A valine on a short helix stood out in the binding site on YfcP, an uncharacterized fimbrial-like protein from Escherichia coli, because aromatic side chains of the starting nanobody (VHH) gathered around it. Every statement about binding here rests on a prediction, with structures and outcomes alike computed rather than measured.

Target sequence: ADNNLHFSGNLLSKSCALVVDGQYLAEVRFPTVSRQDLNVAGQSARVPVVFKLKDCKGPAGYNVKVTLTGVEDSEQPGFLALDTSSTAQGVGIGMEKTDGMQVAINNTNGATFALTNGNNDINFRAWLQAKSGRDVTIGEFTASLTATFEYI

Starting nanobody: QVQLQESGGGLVQAGGSLRLSCTTSGFTFSTFILSWFRQAPGEEREFVGRIDVYFNNTRYADSVKGRFTISRDNAKNTFYLQMNSLKTEDTAVYYCAAIDPDPMRYYWGQGTQVTVSS

Residues are numbered sequentially along each chain, not by an antibody scheme. The valine was the target's V40, and it met the binder's F37, F47 and Y106, while the neighbouring A41 lay against the binder's I33, I99 and M104. CDR2 reached from this helix to the target's strand and loop between W127 and D135. Each mutant was made from the best design so far, called the current lead.

For the T58I mutant, predicted binding to the target deteriorated sharply. In CDR2, T58 had used its backbone to hydrogen bond with the target's S132 and G133, but with isoleucine the nanobody could not be placed reliably. Both side chains are beta-branched, so the trouble may have been the exchange of a hydroxyl for a larger, nonpolar group beside a polar loop.

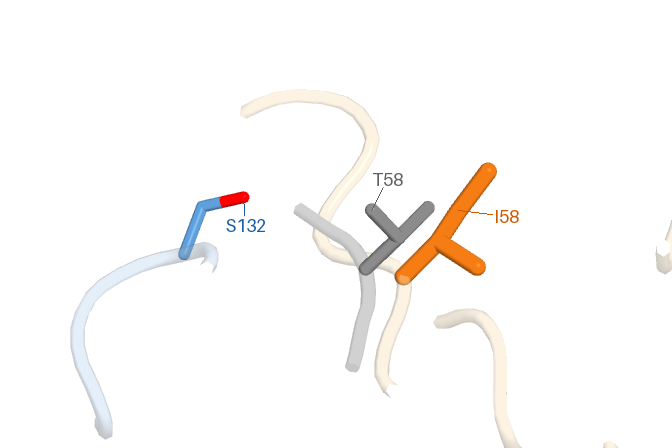
T58I beside the target's S132, with the old side chain in gray, the new one in orange and the target in blue. Only one of the repeated predictions is pictured each time, with dashes for its possible hydrogen bonds; the text goes by what most predictions agree on, which may be fewer bonds.

Following T58H, modelled binding was enhanced. Histidine kept both backbone interactions and added a side-chain hydrogen bond to the target's S132, while the binder's Y54 gained contact with the target's Q129. A polar group able to reach the serine plausibly suited this loop. The mutant became the current lead.

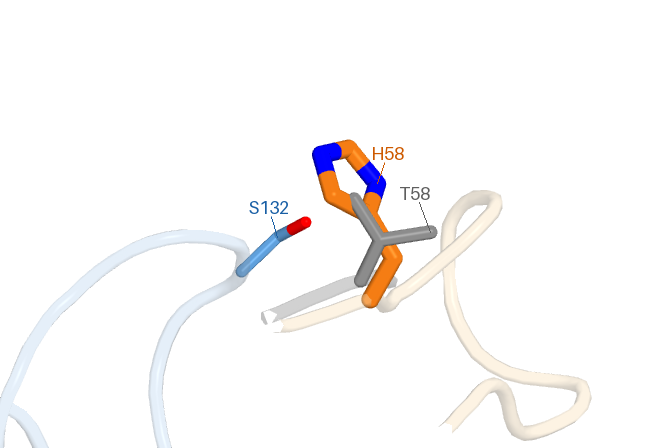
T58H beside the target's S132.

Carrying I99M, the nanobody was predicted to bind far worse than the current lead. I99 in CDR3 had rested on the target's A41, and the methionine version gave no dependable complex. Methionine is also hydrophobic, which suggested that the shorter, branched shape of isoleucine mattered.

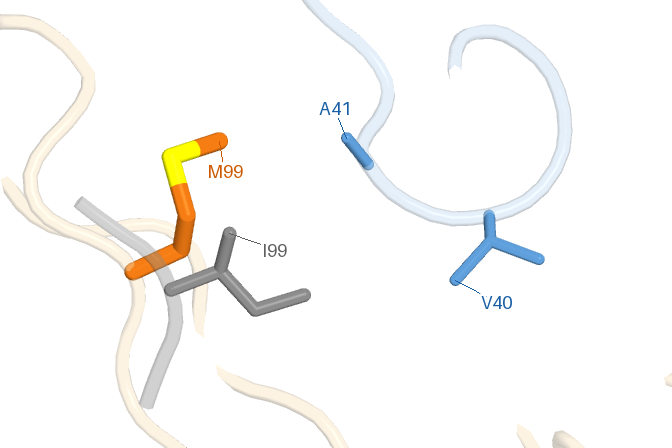
I99M with the target's V40 and A41.

Y106F: no appreciable change in predicted binding. Phenylalanine lay against the target's V40 as tyrosine had, and the binder's D102 picked up a contact with the target's A45. The hydroxyl at this CDR3 position appeared dispensable, but the current lead kept Y106.

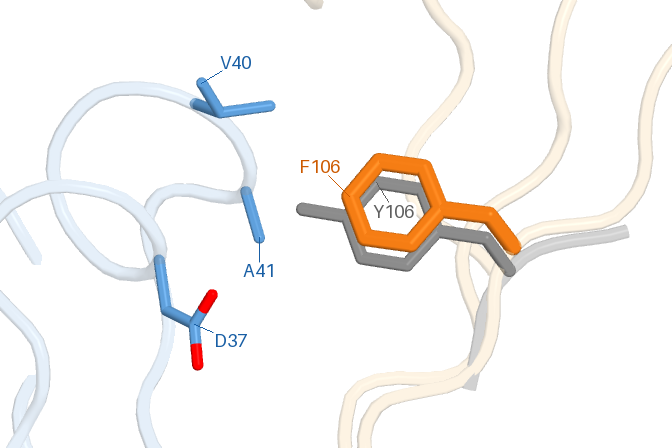
Y106F with the target's D37, V40 and A41.

With I33Q included, the binder was expected to underperform the current lead by a wide margin. I33 in CDR1 had touched the target's A41 and Q43, whereas glutamine left the binding mode uncertain. A polar amide was probably a poor partner for the alanine's methyl group, which cannot replace the hydrogen bonds an amide makes in water.

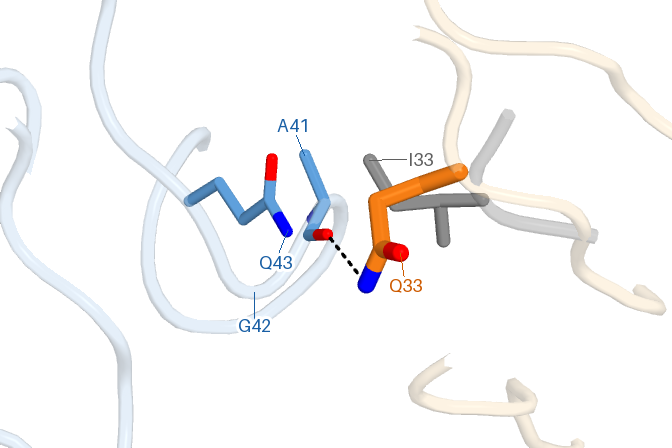
I33Q with the target's A41, G42 and Q43.

For the N57T mutant, computed affinity stayed about level with the current lead. Threonine remained against the target's S132 but gave up asparagine's hydrogen bond to the A130 backbone. Nearby contacts shifted, with the binder's F55 gaining the target's W127 and Q129 while the binder's I33, D52 and Y54 each lost a partner. The hydrogen bond seemed either minor or compensated, and N57 was retained.

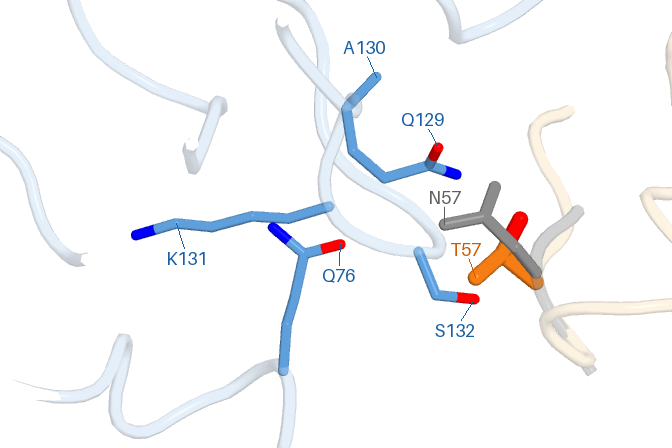
N57T with the target's Q76 and Q129 to S132.

For the N57H mutant, binding was predicted to deteriorate. Histidine preserved the contacts with the target's A130 and S132 and added hydrogen bonds to its Q76 and Q129. The losses elsewhere were the same as with threonine, so they did not explain the decline. The ring may have been too bulky for this part of CDR2, and it was not kept.

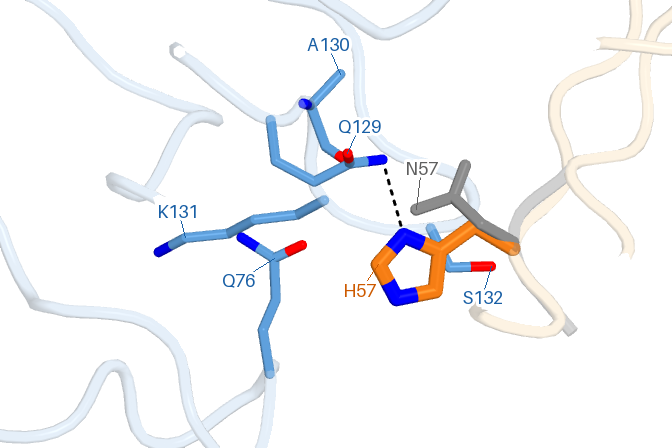
N57H with the target's Q76 and Q129 to S132.

Following I33V, predicted binding to the target was enhanced. Valine held on to the target's A41 and no longer reached Q43, and the binder's Y54 lost its contact with the target's Q129. No new contact accounted for the gain, though a smaller hydrophobic side chain may have fitted more easily against the helix. I33V joined T58H in the current lead.

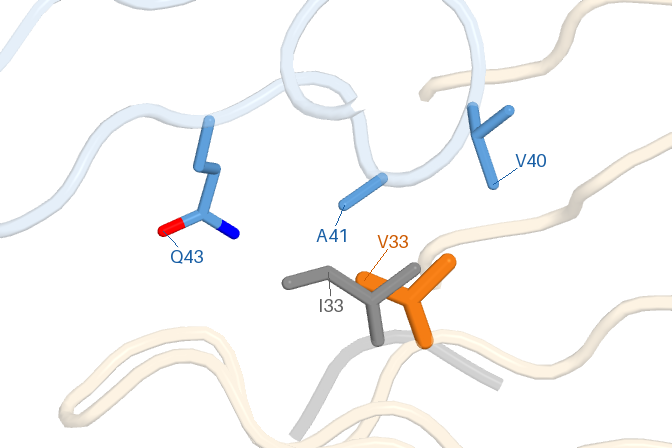
I33V with the target's V40, A41 and Q43.

Carrying T31R, the nanobody was modelled as binding better than the current lead. T31 in CDR1 had made no consistent contact with the target. Arginine reached far enough to hydrogen bond with the backbone of the target's G100, although this brought it near the target's similarly charged R46. Either the bond or the larger side chain could have helped, and T31R was carried forward.

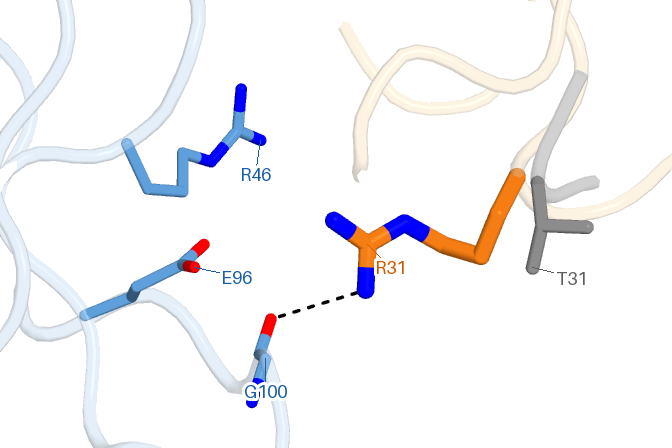
T31R with the target's R46, E96 and G100.

R31H: essentially no change in computed binding. Histidine leaned on the target's G100 without the hydrogen bond, and the like-charge pairing with the target's R46 disappeared. Among other shifts, the binder's F37 left the target's V40. Arginine's particular chemistry looked unnecessary, though R31 stayed in the current lead.

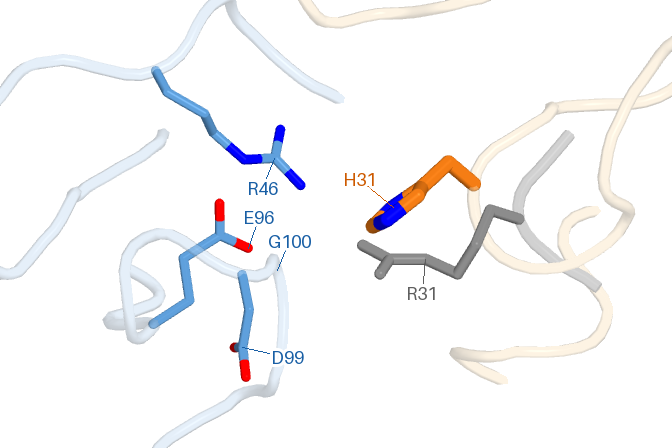
R31H with the target's R46, E96, D99 and G100.

With D52T in place, the binder was expected to track the current lead closely. D52 in CDR2 had hydrogen bonded to the target's Q43, which threonine only grazed. That bond was perhaps worth little, or was offset by gains such as one from the binder's D102 to the backbone of the target's R46. The mutation was not adopted.

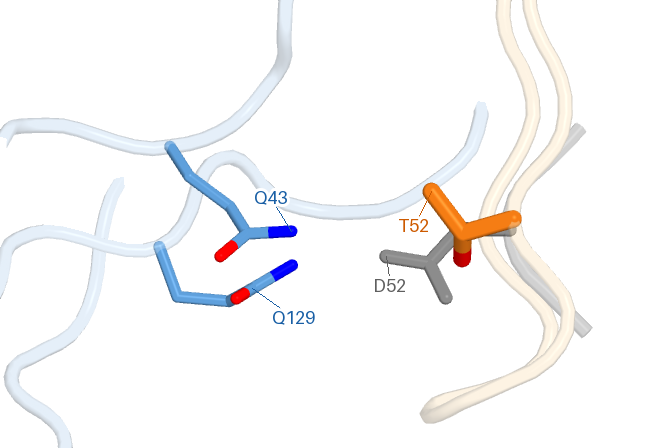
D52T with the target's Q43 and Q129.

For the R31Y mutant, predicted affinity stayed roughly level. Tyrosine formed no lasting contact with the target, giving up both the bond to G100 and the charge repulsion near R46. These changes may have cancelled, or neither may have counted for much. The current lead was unchanged.

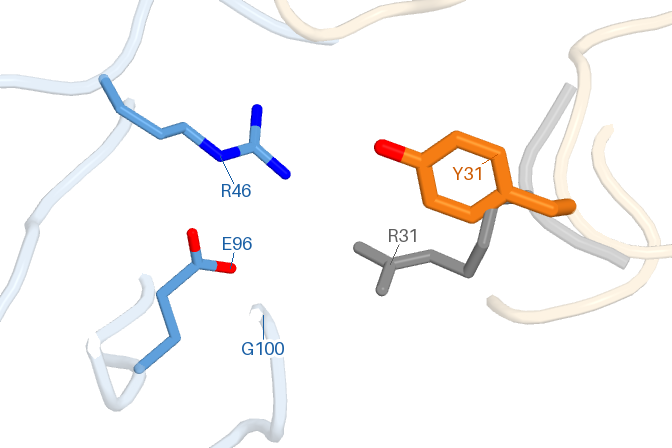
R31Y with the target's R46, E96 and G100.

For the N56T mutant, modelled binding persisted much as before. Asparagine and threonine alike only brushed the target's S132, as might be expected of a CDR2 position at the margin of the interface. N56 remained.

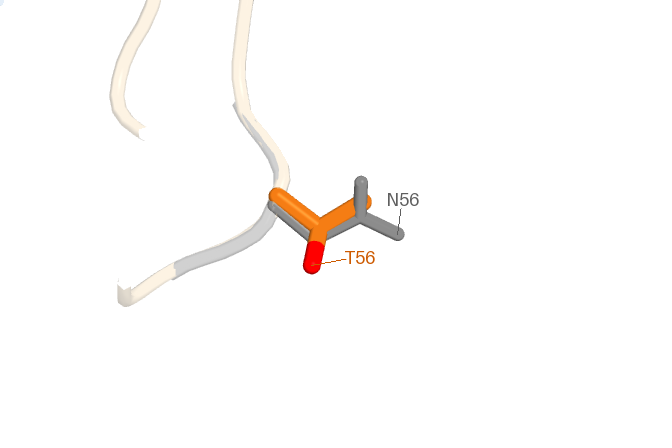
N56T, with no target residue near enough to be drawn.

Following R31L, predicted binding was essentially unaltered. Leucine cannot make arginine's side-chain hydrogen bond to the target's G100, and it found no other stable partner. This again suggested that neither the bond nor a positive charge was required, and the current lead stood.

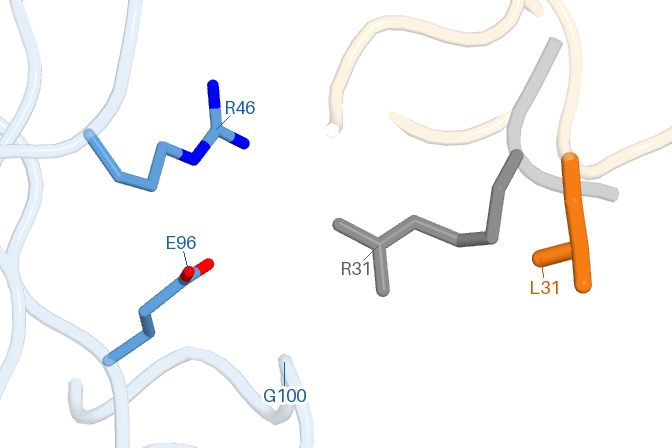
R31L with the target's R46, E96 and G100.

Carrying Y106M, the nanobody was predicted to bind worse than the current lead. Methionine did not maintain tyrosine's contact with the target's V40. The binder's F37 also lost that valine, although I99 gained it. Since phenylalanine had been tolerated, a flat aromatic ring seemed to cover V40 better than a flexible chain, and Y106 was kept.

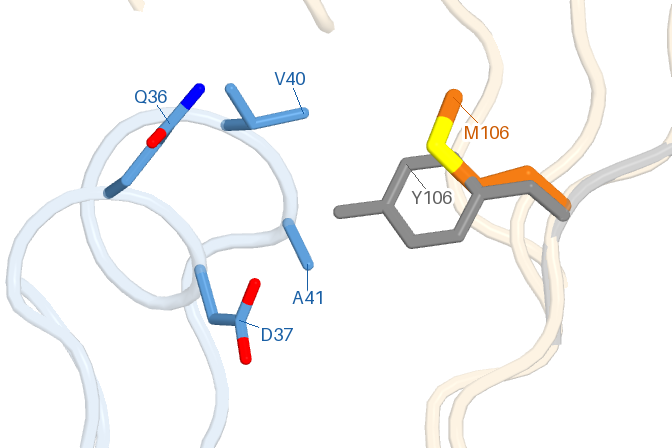
Y106M with the target's Q36, D37, V40 and A41.

I99W: a far worse binder in the prediction. Where isoleucine had sat against the target's A41, tryptophan yielded no trustworthy docked arrangement. Together with the methionine result, this pointed to a tight space that did not accept longer or bulkier side chains.

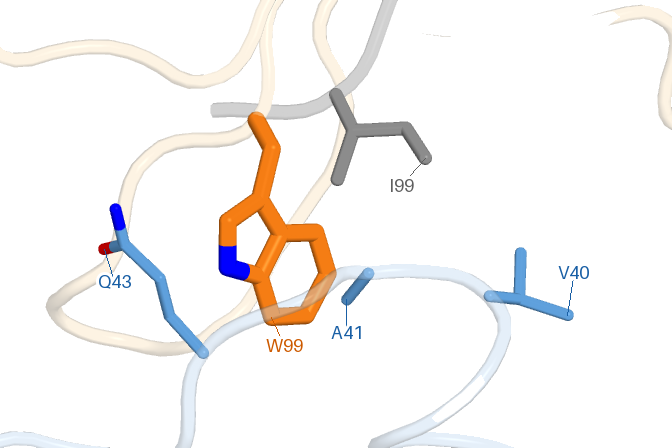
I99W with the target's V40, A41 and Q43.

With N57H included, now alongside I33V and T31R, the binder was expected to underperform the current lead. Histidine again added the target's Q76 and Q129 to asparagine's contacts. This time the binder's H58 lost its side-chain bond to the target's S132, and the binder's R59 stopped packing against the target's N39. A decline in both backgrounds supported the idea that the ring was awkward to accommodate, despite its extra contacts.

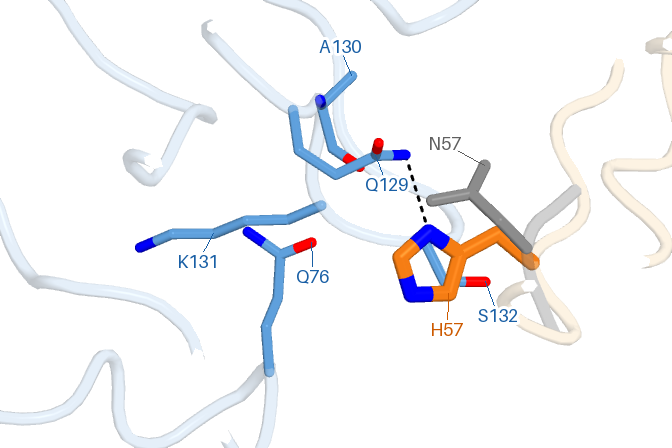
N57H with the target's Q76, Q129, A130, K131 and S132.

For the R31S mutant, computed affinity fell relative to the current lead. Serine lost the bond to the target's G100 and made no persistent contact of its own. CDR2 contacts also rearranged, with the binder's F55 leaving the target's W127 and Q129. Serine and threonine had both fared worse than arginine, hinting that size mattered here. Direct contacts could not say why, since tyrosine and leucine matched arginine without any steady ones.

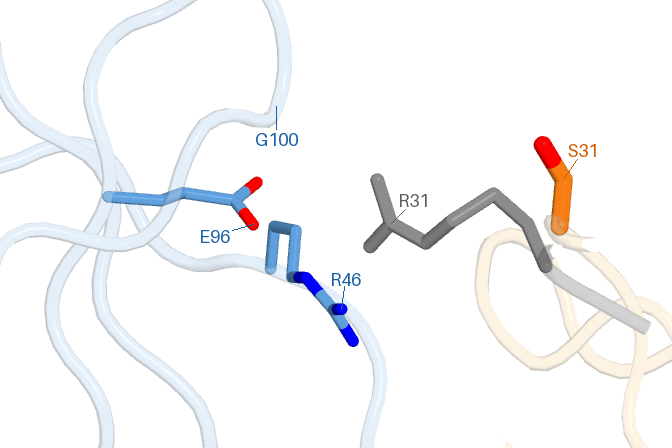
R31S with the target's R46, E96 and G100.

For the M104R mutant, predicted binding deteriorated. M104 in CDR3 had lain against the target's D37 and A41. Arginine still touched A41, formed a salt bridge with D37 and hydrogen bonded to the Q43 backbone. Among the shifts elsewhere, however, the binder's R50 lost the target's A41, and its F55 lost the target's F79 and W127. Those losses, or the cost of partly burying a charge, may have outweighed the new bonds, and M104 was retained.

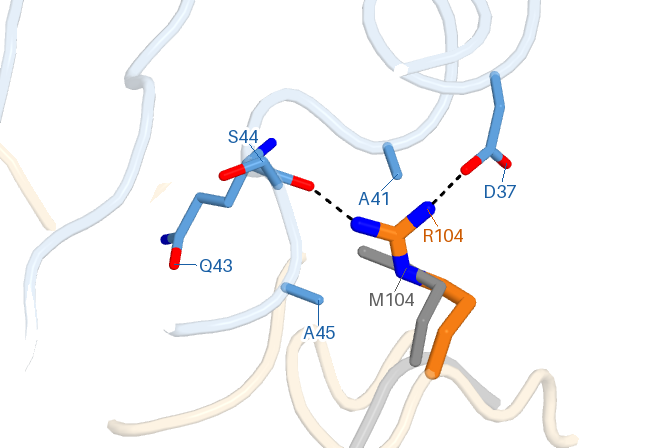
M104R with the target's D37, A41, Q43, S44 and A45.

The best design overall combined T31R, I33V and T58H. It was predicted to bind far better than the starting nanobody, and its interface was modelled with confidence.

Final nanobody: QVQLQESGGGLVQAGGSLRLSCTTSGFTFSRFVLSWFRQAPGEEREFVGRIDVYFNNHRYADSVKGRFTISRDNAKNTFYLQMNSLKTEDTAVYYCAAIDPDPMRYYWGQGTQVTVSS

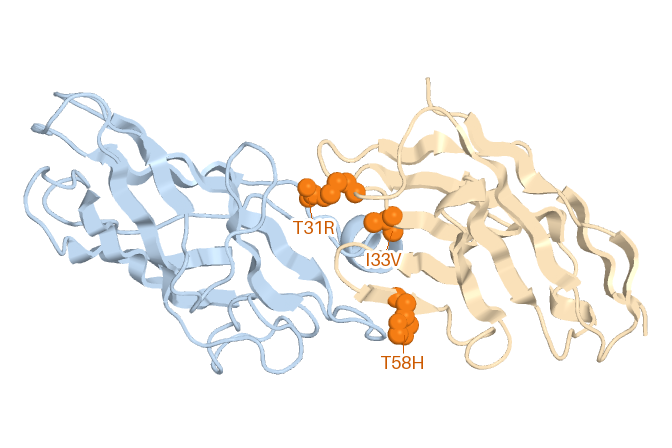
The whole final complex, with the target in pale blue, the binder in pale orange and the side chains that differ from the start as orange spheres.

The predictions favored a binder that covered the target's V40 and A41 with closely fitting hydrophobic side chains. On the binder, that meant valine at 33, isoleucine at 99, methionine over arginine at 104 and an aromatic ring at 106. The binder's F37 and F47 also met V40, its R50 and R59 hydrogen bonded to the helix backbone, and its R59 and D102 formed salt bridges with the target's D135 and R125, respectively, though none of these positions was varied.

Along the target's S132 loop, the predictions favored histidine at binder position 58 and a small polar residue, asparagine or threonine, at 57. Binder position 31 did best with a larger side chain, whether charged, aromatic or aliphatic, and 52 and 56 tolerated threonine. The mutations most to be avoided were longer or bulkier residues at 99, glutamine at 33 and isoleucine at 58. Smaller predicted penalties came with serine at 31, methionine at 106, histidine at 57 and arginine at 104, the last two despite their added polar contacts.